Researcher: The target is a bacterial 3-isopropylmalate dehydratase.

Target sequence: MALGKIEKVIGQAVPIPGDDIDTDRIIPARFLKCVTFDALGEQLFYDVRFDEDGKSLNFPIDQPQYKGANIIVSGNNFGCGSSREHAPQSIKKAGFDAVIAGSYAEIFFGNCTTLGIVCAEASDEVRASLMKAIAENPSEKMEIDVASSKVLFNGNSYDVSIKPNSKSAFLAGNYDSLADLLARMSKVKELEAGLKYSFKS

Starting binder sequence: GRERALREAREELAKMQFIQDKYRELTYTAAWLIEQYEANGGPEADLRTLRQAYRETRAGVARAGRYIRRMQAYIARLEQ

Co-folded model of the target and the binder:
Amino acid sequence: MALGKIEKVIGQAVPIPGDDIDTDRIIPARFLKCVTFDALGEQLFYDVRFDEDGKSLNFPIDQPQYKGANIIVSGNNFGCGSSREHAPQSIKKAGFDAVIAGSYAEIFFGNCTTLGIVCAEASDEVRASLMKAIAENPSEKMEIDVASSKVLFNGNSYDVSIKPNSKSAFLAGNYDSLADLLARMSKVKELEAGLKYSFKS
Amino acid sequence: GRERALREAREELAKMQFIQDKYRELTYTAAWLIEQYEANGGPEADLRTLRQAYRETRAGVARAGRYIRRMQAYIARLEQ
């Protein structure tokens, strides 16, 4: 594996409260046809960040104290809805390296692992404490220790959990797979080959 | 008849659009992997494979776009 190990994530956290933040909320589907890969991060959470006229709604990631944050703290069932890789891709491209949530939709979680996004689970109590501490100390750095499954913030240690398969992949440096990409390409090529002849030429 | 042809064409158009979306997703994944392999000194053979995958999936996006435009024109004729 040519990719580096992920043993820790260090940086600023931003609270994004709420449960059931779905993939359409994370990245509206309309941007997938009209946005270059490099711009995908700019469209993160677009419909809750901007109104119809493009005016800012002061969503947490746009607030001055949270600019440059690379860790999201959020609620339950993060990444639910359709199984689009674009949602984890937009999160990563926007500069986020980790999420701390109560739970995750299974396919979203798996896609995050392949992109090197650490997804930690924490109790309601831990997340409430973290969100309060972050709001009170927004420039303080948070450390997520993958091996120990602990979060250090503002002199306190918090217990989280990281699913064993992801933890092993991050610590071994094998969370990203060329073989997985090629397998997915092969499946799309099969679908393309199955299109009726008159429309493929 | 005409209704059957329209139904079949619309089903095929949906497949073409799905394929294009999947090729675009794979293009993004390939670009990301190239960035990571370059930053971490990945094997040159793997980088060559990734760069080829990037080109092939981009070509798939363009190819599917042509299928879509052709099918849309066909559907428009059937709807006349």

Modeller: All structures and outcomes here are computed rather than measured, and real binding may differ.

Researcher: Does the binder substitution T29→H improve affinity?

Modeller: Yes, predicted affinity improves. On the binder's first helix, T29 hydrogen-bonds to target E85 and Q89 and touches L181. Histidine gives up the Q89 bond, keeps the other contacts, bonds to target D176 and reaches L115. Its larger polar ring probably bridges this mixed acidic and hydrophobic patch better. This mutant becomes the parent.

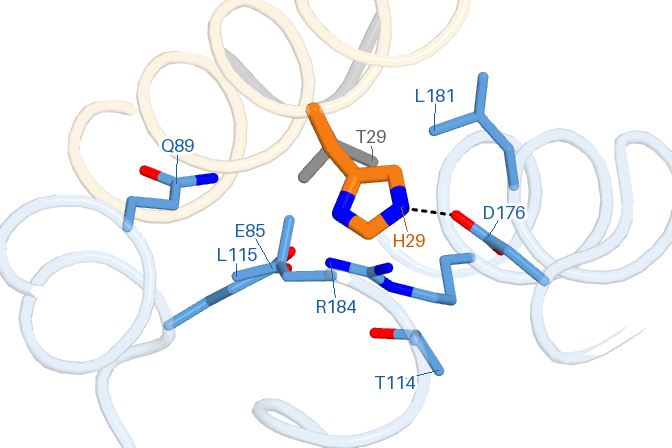
T29→H near target E85, L115, D176 and L181, with the old side chain gray, the new one orange and target residues blue. Each close-up shows one of several predicted models, with close polar atoms joined by dashes; the text goes by what most predictions agree on, which may be fewer bonds.

Researcher: Do E8→K and N40→D damage the interface?

Modeller: Yes, predicted binding suffers, so the parent stays. Binder position 8 only grazes the target with either charge. At the first helix's far end, position 40 trades its contact and backbone hydrogen bond with target A2 for a bond to the G4 backbone. Binder E12 also loses its bond to target K196. Either substitution could be responsible.

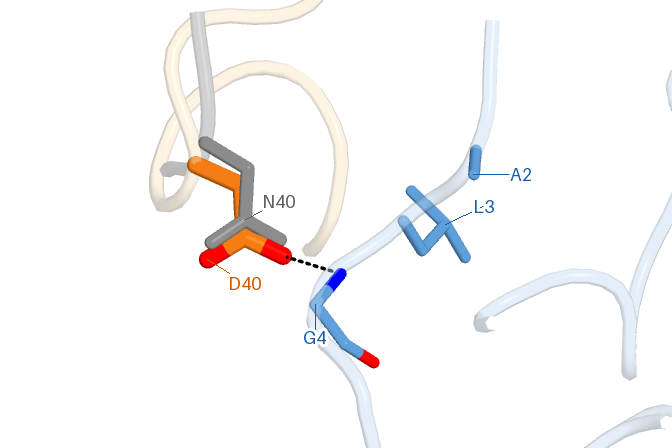
N40→D beside target A2, L3 and G4.

Researcher: Rate L26→I with Y37→M as positive, negative or null for affinity.

Modeller: Null, most likely, in the prediction. Binder position 26 still lies against target R184 and M185, exchanging V188 for L181, while position 37 moves from target A2 to M1. Trading one set of largely nonpolar contacts for another seems to change little. The parent is kept.

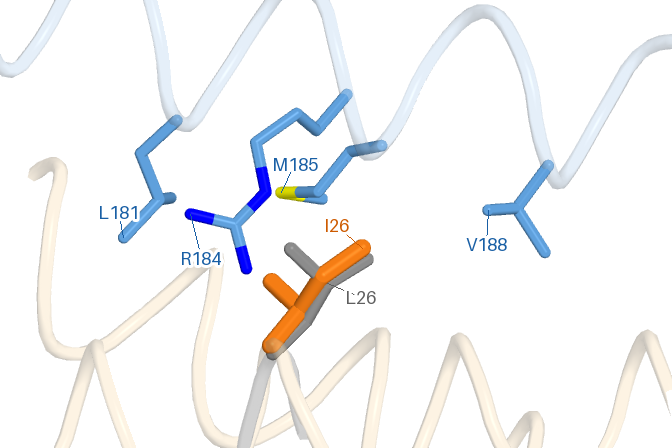
L26→I among target L181, R184, M185 and V188.

Researcher: How would you describe the impact of E25→K and L50→N?

Modeller: Strongly negative for predicted binding, and neither is kept. Binder E25 nestles against target R84, E85 and H86, whereas lysine finds no stable partner. On the second helix, L50 leaves target L178, and the asparagine bonds to the distant K196 backbone as the binder repositions. Both reversing a charge beside R84 and losing a hydrophobic contact could contribute.

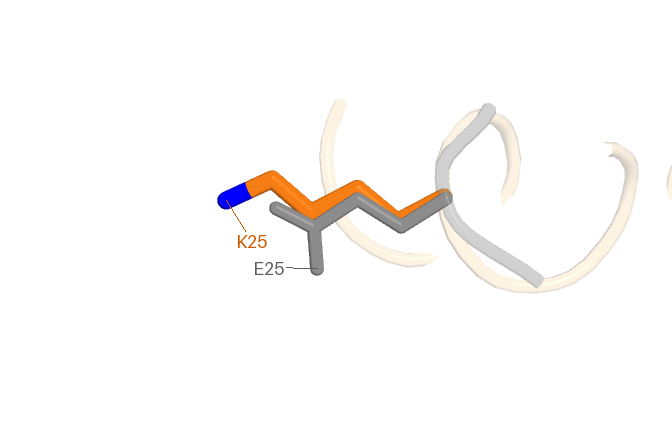
E25→K, with the old binder overlaid on the new pose and no target residue near enough to draw.

Researcher: What is the expected outcome of Y28→F relative to the parent?

Modeller: Likely improved. Binder Y28 sits among target F37, L40, H86 and Q89, its hydroxyl bonding to the V35 backbone. Phenylalanine loses that bond but keeps those neighbours and adds T36. This partly hydrophobic pocket apparently values the ring more than the hydroxyl, which is costly to strip of water. F28 is carried forward.

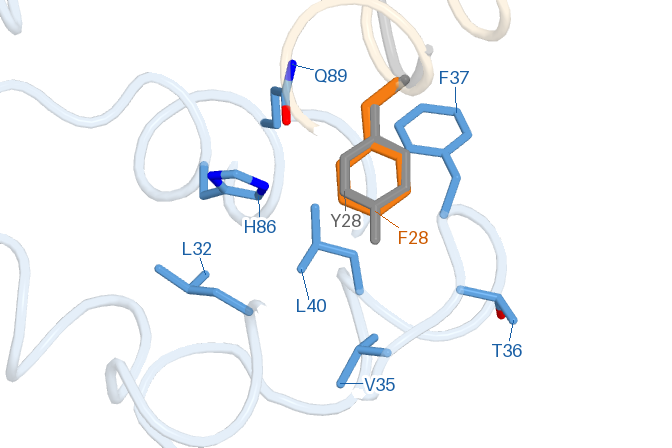
Y28→F among target V35, T36, F37, L40, H86 and Q89.

Researcher: Do E12→Y and H29→N weaken the interaction?

Modeller: Yes, the modelled interaction weakens sharply, so the parent stands. Binder Y12 still touches target L195, K196 and Y197, but lacks the glutamate's backbone hydrogen bonds. The shorter N29 loses histidine's bonds to target E85 and D176 and only brushes the patch. Polar anchors disappear at both sites, so the blame can't be assigned to one.

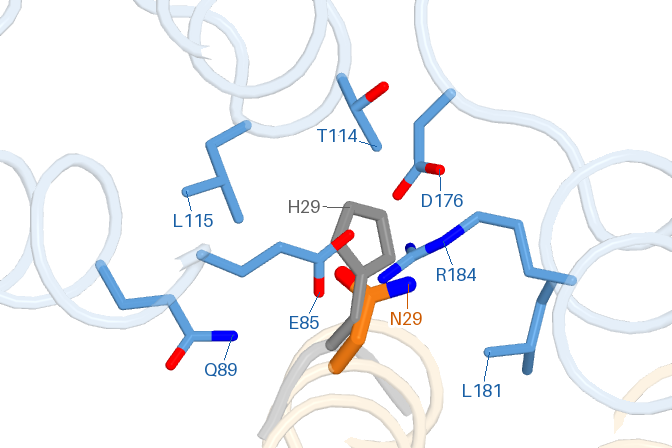
H29→N near target E85, L115, D176 and L181.

Researcher: Does F28→M improve affinity?

Modeller: No, predicted affinity drops. Methionine still reaches target F37, L40, H86 and Q89, but loses T36. A flexible chain probably fills the pocket less well than a flat, rigid ring. The parent keeps F28.

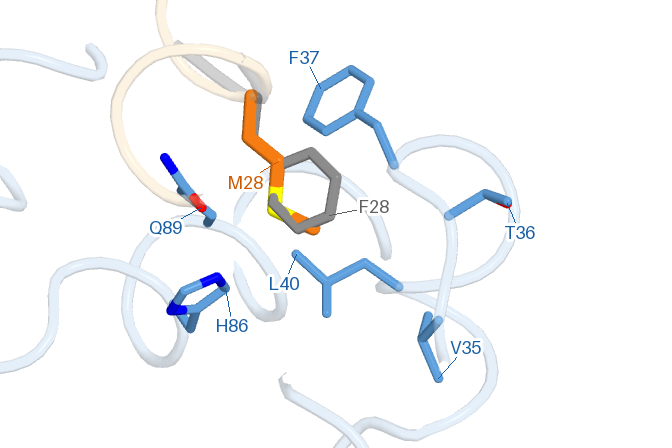
F28→M among target T36, F37, L40 and H86.

Researcher: Does F28→V damage the interface?

Modeller: Yes, binding is expected to suffer, and F28 stays. Valine touches target V35, F37, L40 and Q89, but loses T36 and H86. Hydrophobicity alone seems insufficient, and valine's branching near the backbone also tends to disfavor helices.

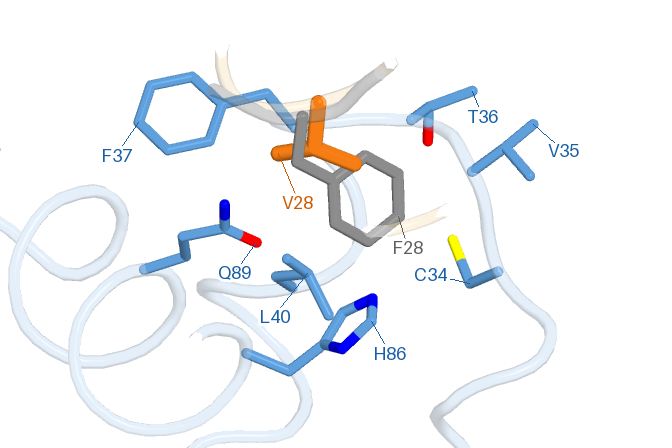
F28→V among target V35, F37, L40 and Q89.

Researcher: How do you rate L26→A with L33→Y?

Modeller: Strongly negative for predicted affinity, so both are dropped. Alanine largely gives up binder L26's hold on target R184, M185 and V188. Binder Y33 gains a bond to the target's S177 backbone but loses L181, and binder H29 parts from target D176. Thinner hydrophobic coverage of this target helix is a plausible cause, though the two effects aren't separated.

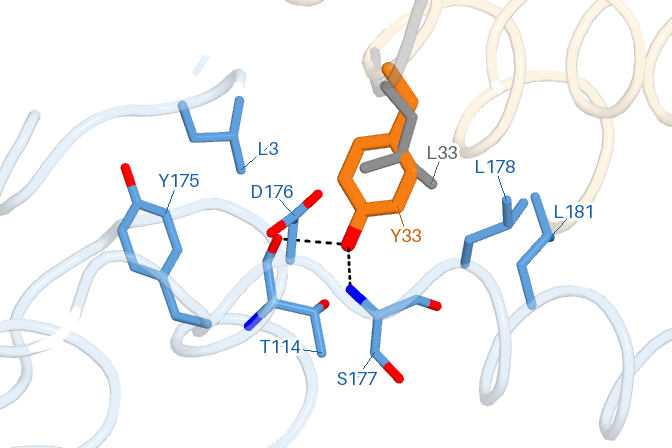
L33→Y near target D176, S177 and L181.

Researcher: What impact do F28→A and E35→R have?

Modeller: The prediction is negative, leaving the parent unchanged. Alanine no longer occupies the pocket by target F37. Binder E35 has a salt bridge with target K93, despite the nearby acidic D38, while arginine makes no lasting contact. The binder settles differently, perhaps because it loses both a ring and a charge pair.

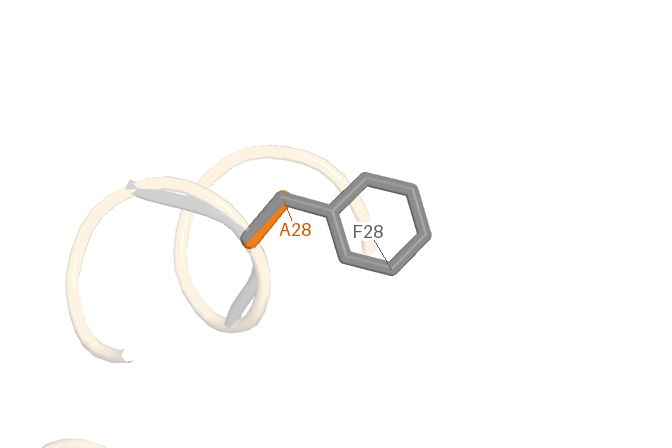
F28→A, with the old binder overlaid on the new pose and no target residue within drawing range.

Researcher: How should R24→D with W32→Y compare with the parent?

Modeller: Predicted binding is likely improved. Binder R24 lies against target K33, another positive residue. Aspartate removes that like-charge pairing and hydrogen-bonds to the K33 backbone and H86, while binder D21 gains a salt bridge to K33. Binder Y32 keeps tryptophan's contacts with target F37, K92 and L115 and adds a bond to the L115 backbone. Either could help, and both enter the parent.

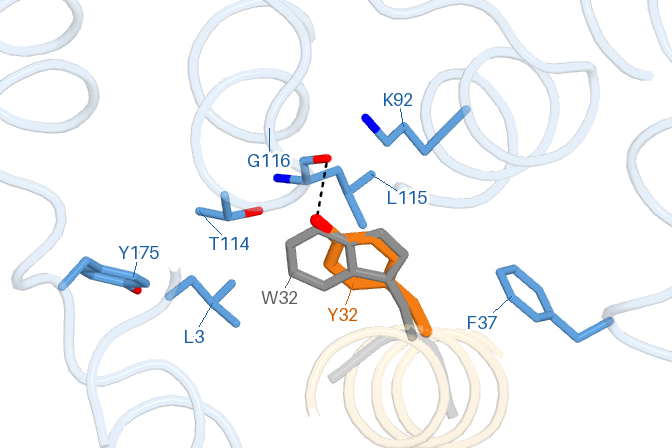
W32→Y beside target F37, K92 and L115.

Researcher: Do D46→W and R70→S weaken the interaction?

Modeller: Yes, it is predicted to weaken, and neither is retained. On the binder's second helix, W46 keeps target L178 and adds A2, while S70 rests against target F199, which arginine only skims. These contacts don't explain the decline.

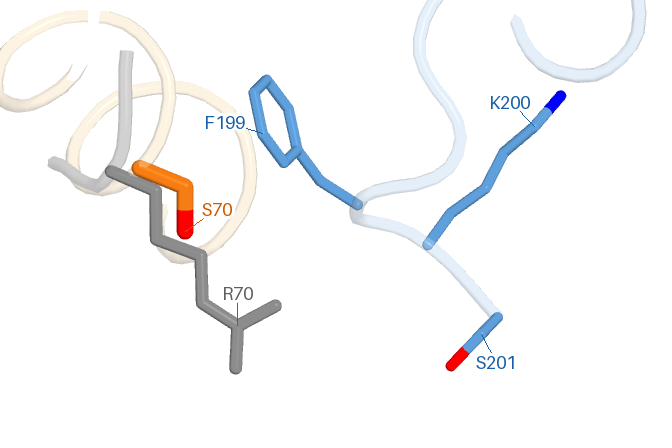
R70→S near target F199, K200 and S201.

Researcher: Do E25→Q and P43→L improve affinity?

Modeller: No, predicted affinity drops steeply, so the parent remains. Binder Q25 keeps contact with target E85 but loses R84, H86 and the hydrogen bonds. Binder D21 also loses its salt bridges to target K33 and R84. Position 43, in the binder's loop, hardly meets target M1 either way. That suggests the acid at 25 matters despite neighbouring target E85, although replacing proline could also alter the loop.

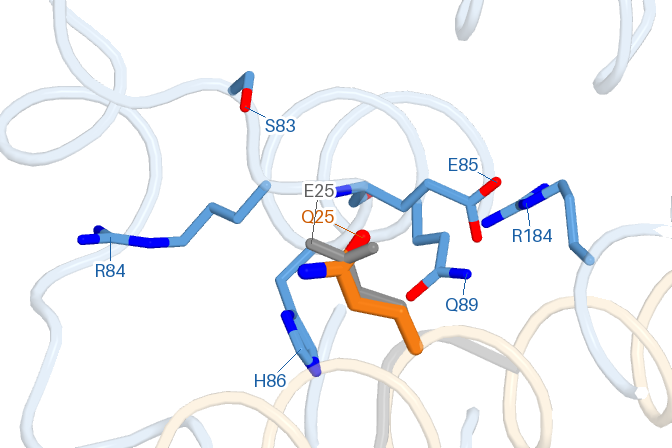
E25→Q beside target R84, E85 and H86.

Researcher: Do E56→K and Y67→K damage the interface?

Modeller: No, predicted binding likely holds, and the parent is unchanged. On the second helix, position 56 loses its salt bridge to target K189. Position 67 exchanges tyrosine's hydrogen bond to target E192 and contacts with L195 and K200 for a salt bridge to E192. The changes may offset each other, or these positions may simply be tolerant.

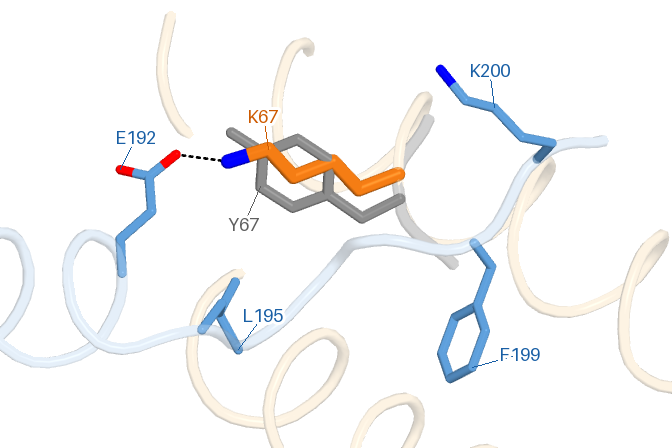
Y67→K near target E192, L195 and K200.

Researcher: Is Y37→I with R63→K positive, negative or null?

Modeller: Positive, by the prediction, and both are carried forward. Binder I37 still touches target M1, without tyrosine's backbone bond, and binder L33 moves from target L181 to M1. Binder K63 preserves arginine's salt bridge to target E192, while binder Y67 loses its bond there. The contacts offer no clear reason for the gain.

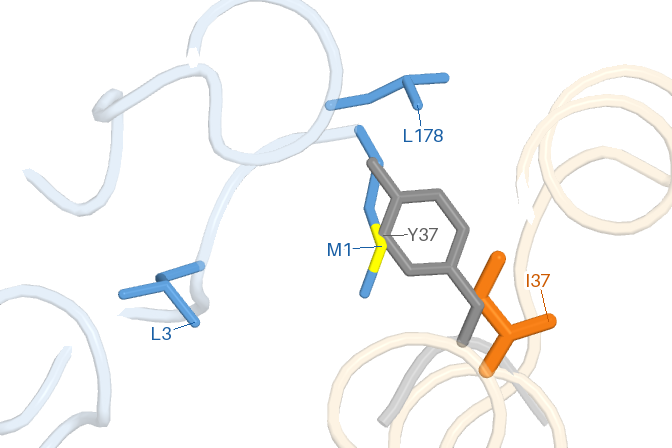
Y37→I near target M1, L3 and L178.

Researcher: And what is the impact of F28→R with H29→Y?

Modeller: Strongly negative for expected binding, so both are discarded. Binder R28 finds no stable contact in place of the ring's pocket. Binder Y29 leaves target E85, T114 and L115, bonding instead to D180 and the S177 backbone as the binder shifts. A charge probably suits the pocket poorly, though tyrosine's bulk may contribute too.

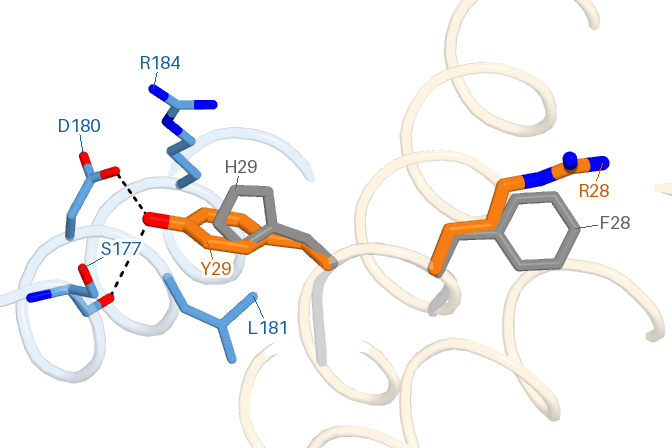
F28→R and H29→Y near target S177, D180, L181 and R184, with the old binder overlaid on the new pose.

Researcher: Which design is best overall?

Modeller: The one carrying R24→D, Y28→F, T29→H, W32→Y, Y37→I and R63→K. It has a confidently modelled interface and far better predicted binding than the start.

Final binder sequence: GRERALREAREELAKMQFIQDKYDELTFHAAYLIEQIEANGGPEADLRTLRQAYRETRAGVAKAGRYIRRMQAYIARLEQ

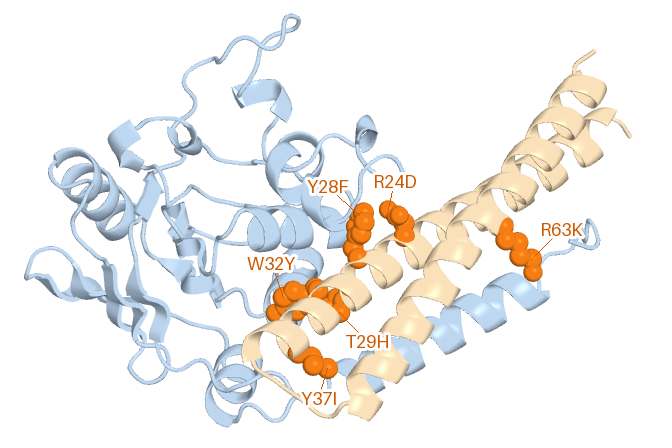
The final complex, with the target pale blue, the binder pale orange and side chains that differ from the start as orange spheres.

Researcher: What does this target want from a binder?

Modeller: The predictions favor an interface centred on the binder's first helix. The clearest preferences, from single substitutions, are phenylalanine at 28 against target F37, L40 and H86, and histidine at 29 between target E85, L115 and L181.

Paired substitutions suggest acids at binder 24 and 25, facing target K33, R84 and H86, and tyrosine at 32, reaching the target's L115 backbone. They also support leucine or isoleucine at binder 26 against target M185, and keeping the bonds from binder E12 to target K196 and binder E35 to target K93. On the second helix, L50 covers target L178 and a positive residue at 63 pairs with target E192, while 56 and 67 appear more forgiving.

The predictions argue against small, flexible or charged residues at 28 and, less certainly, against removing the acid at 25, replacing H29 or shrinking the hydrophobic residue at 26. An extra hydrogen bond is no guarantee of better predicted binding, and at 28 the ring does best without one.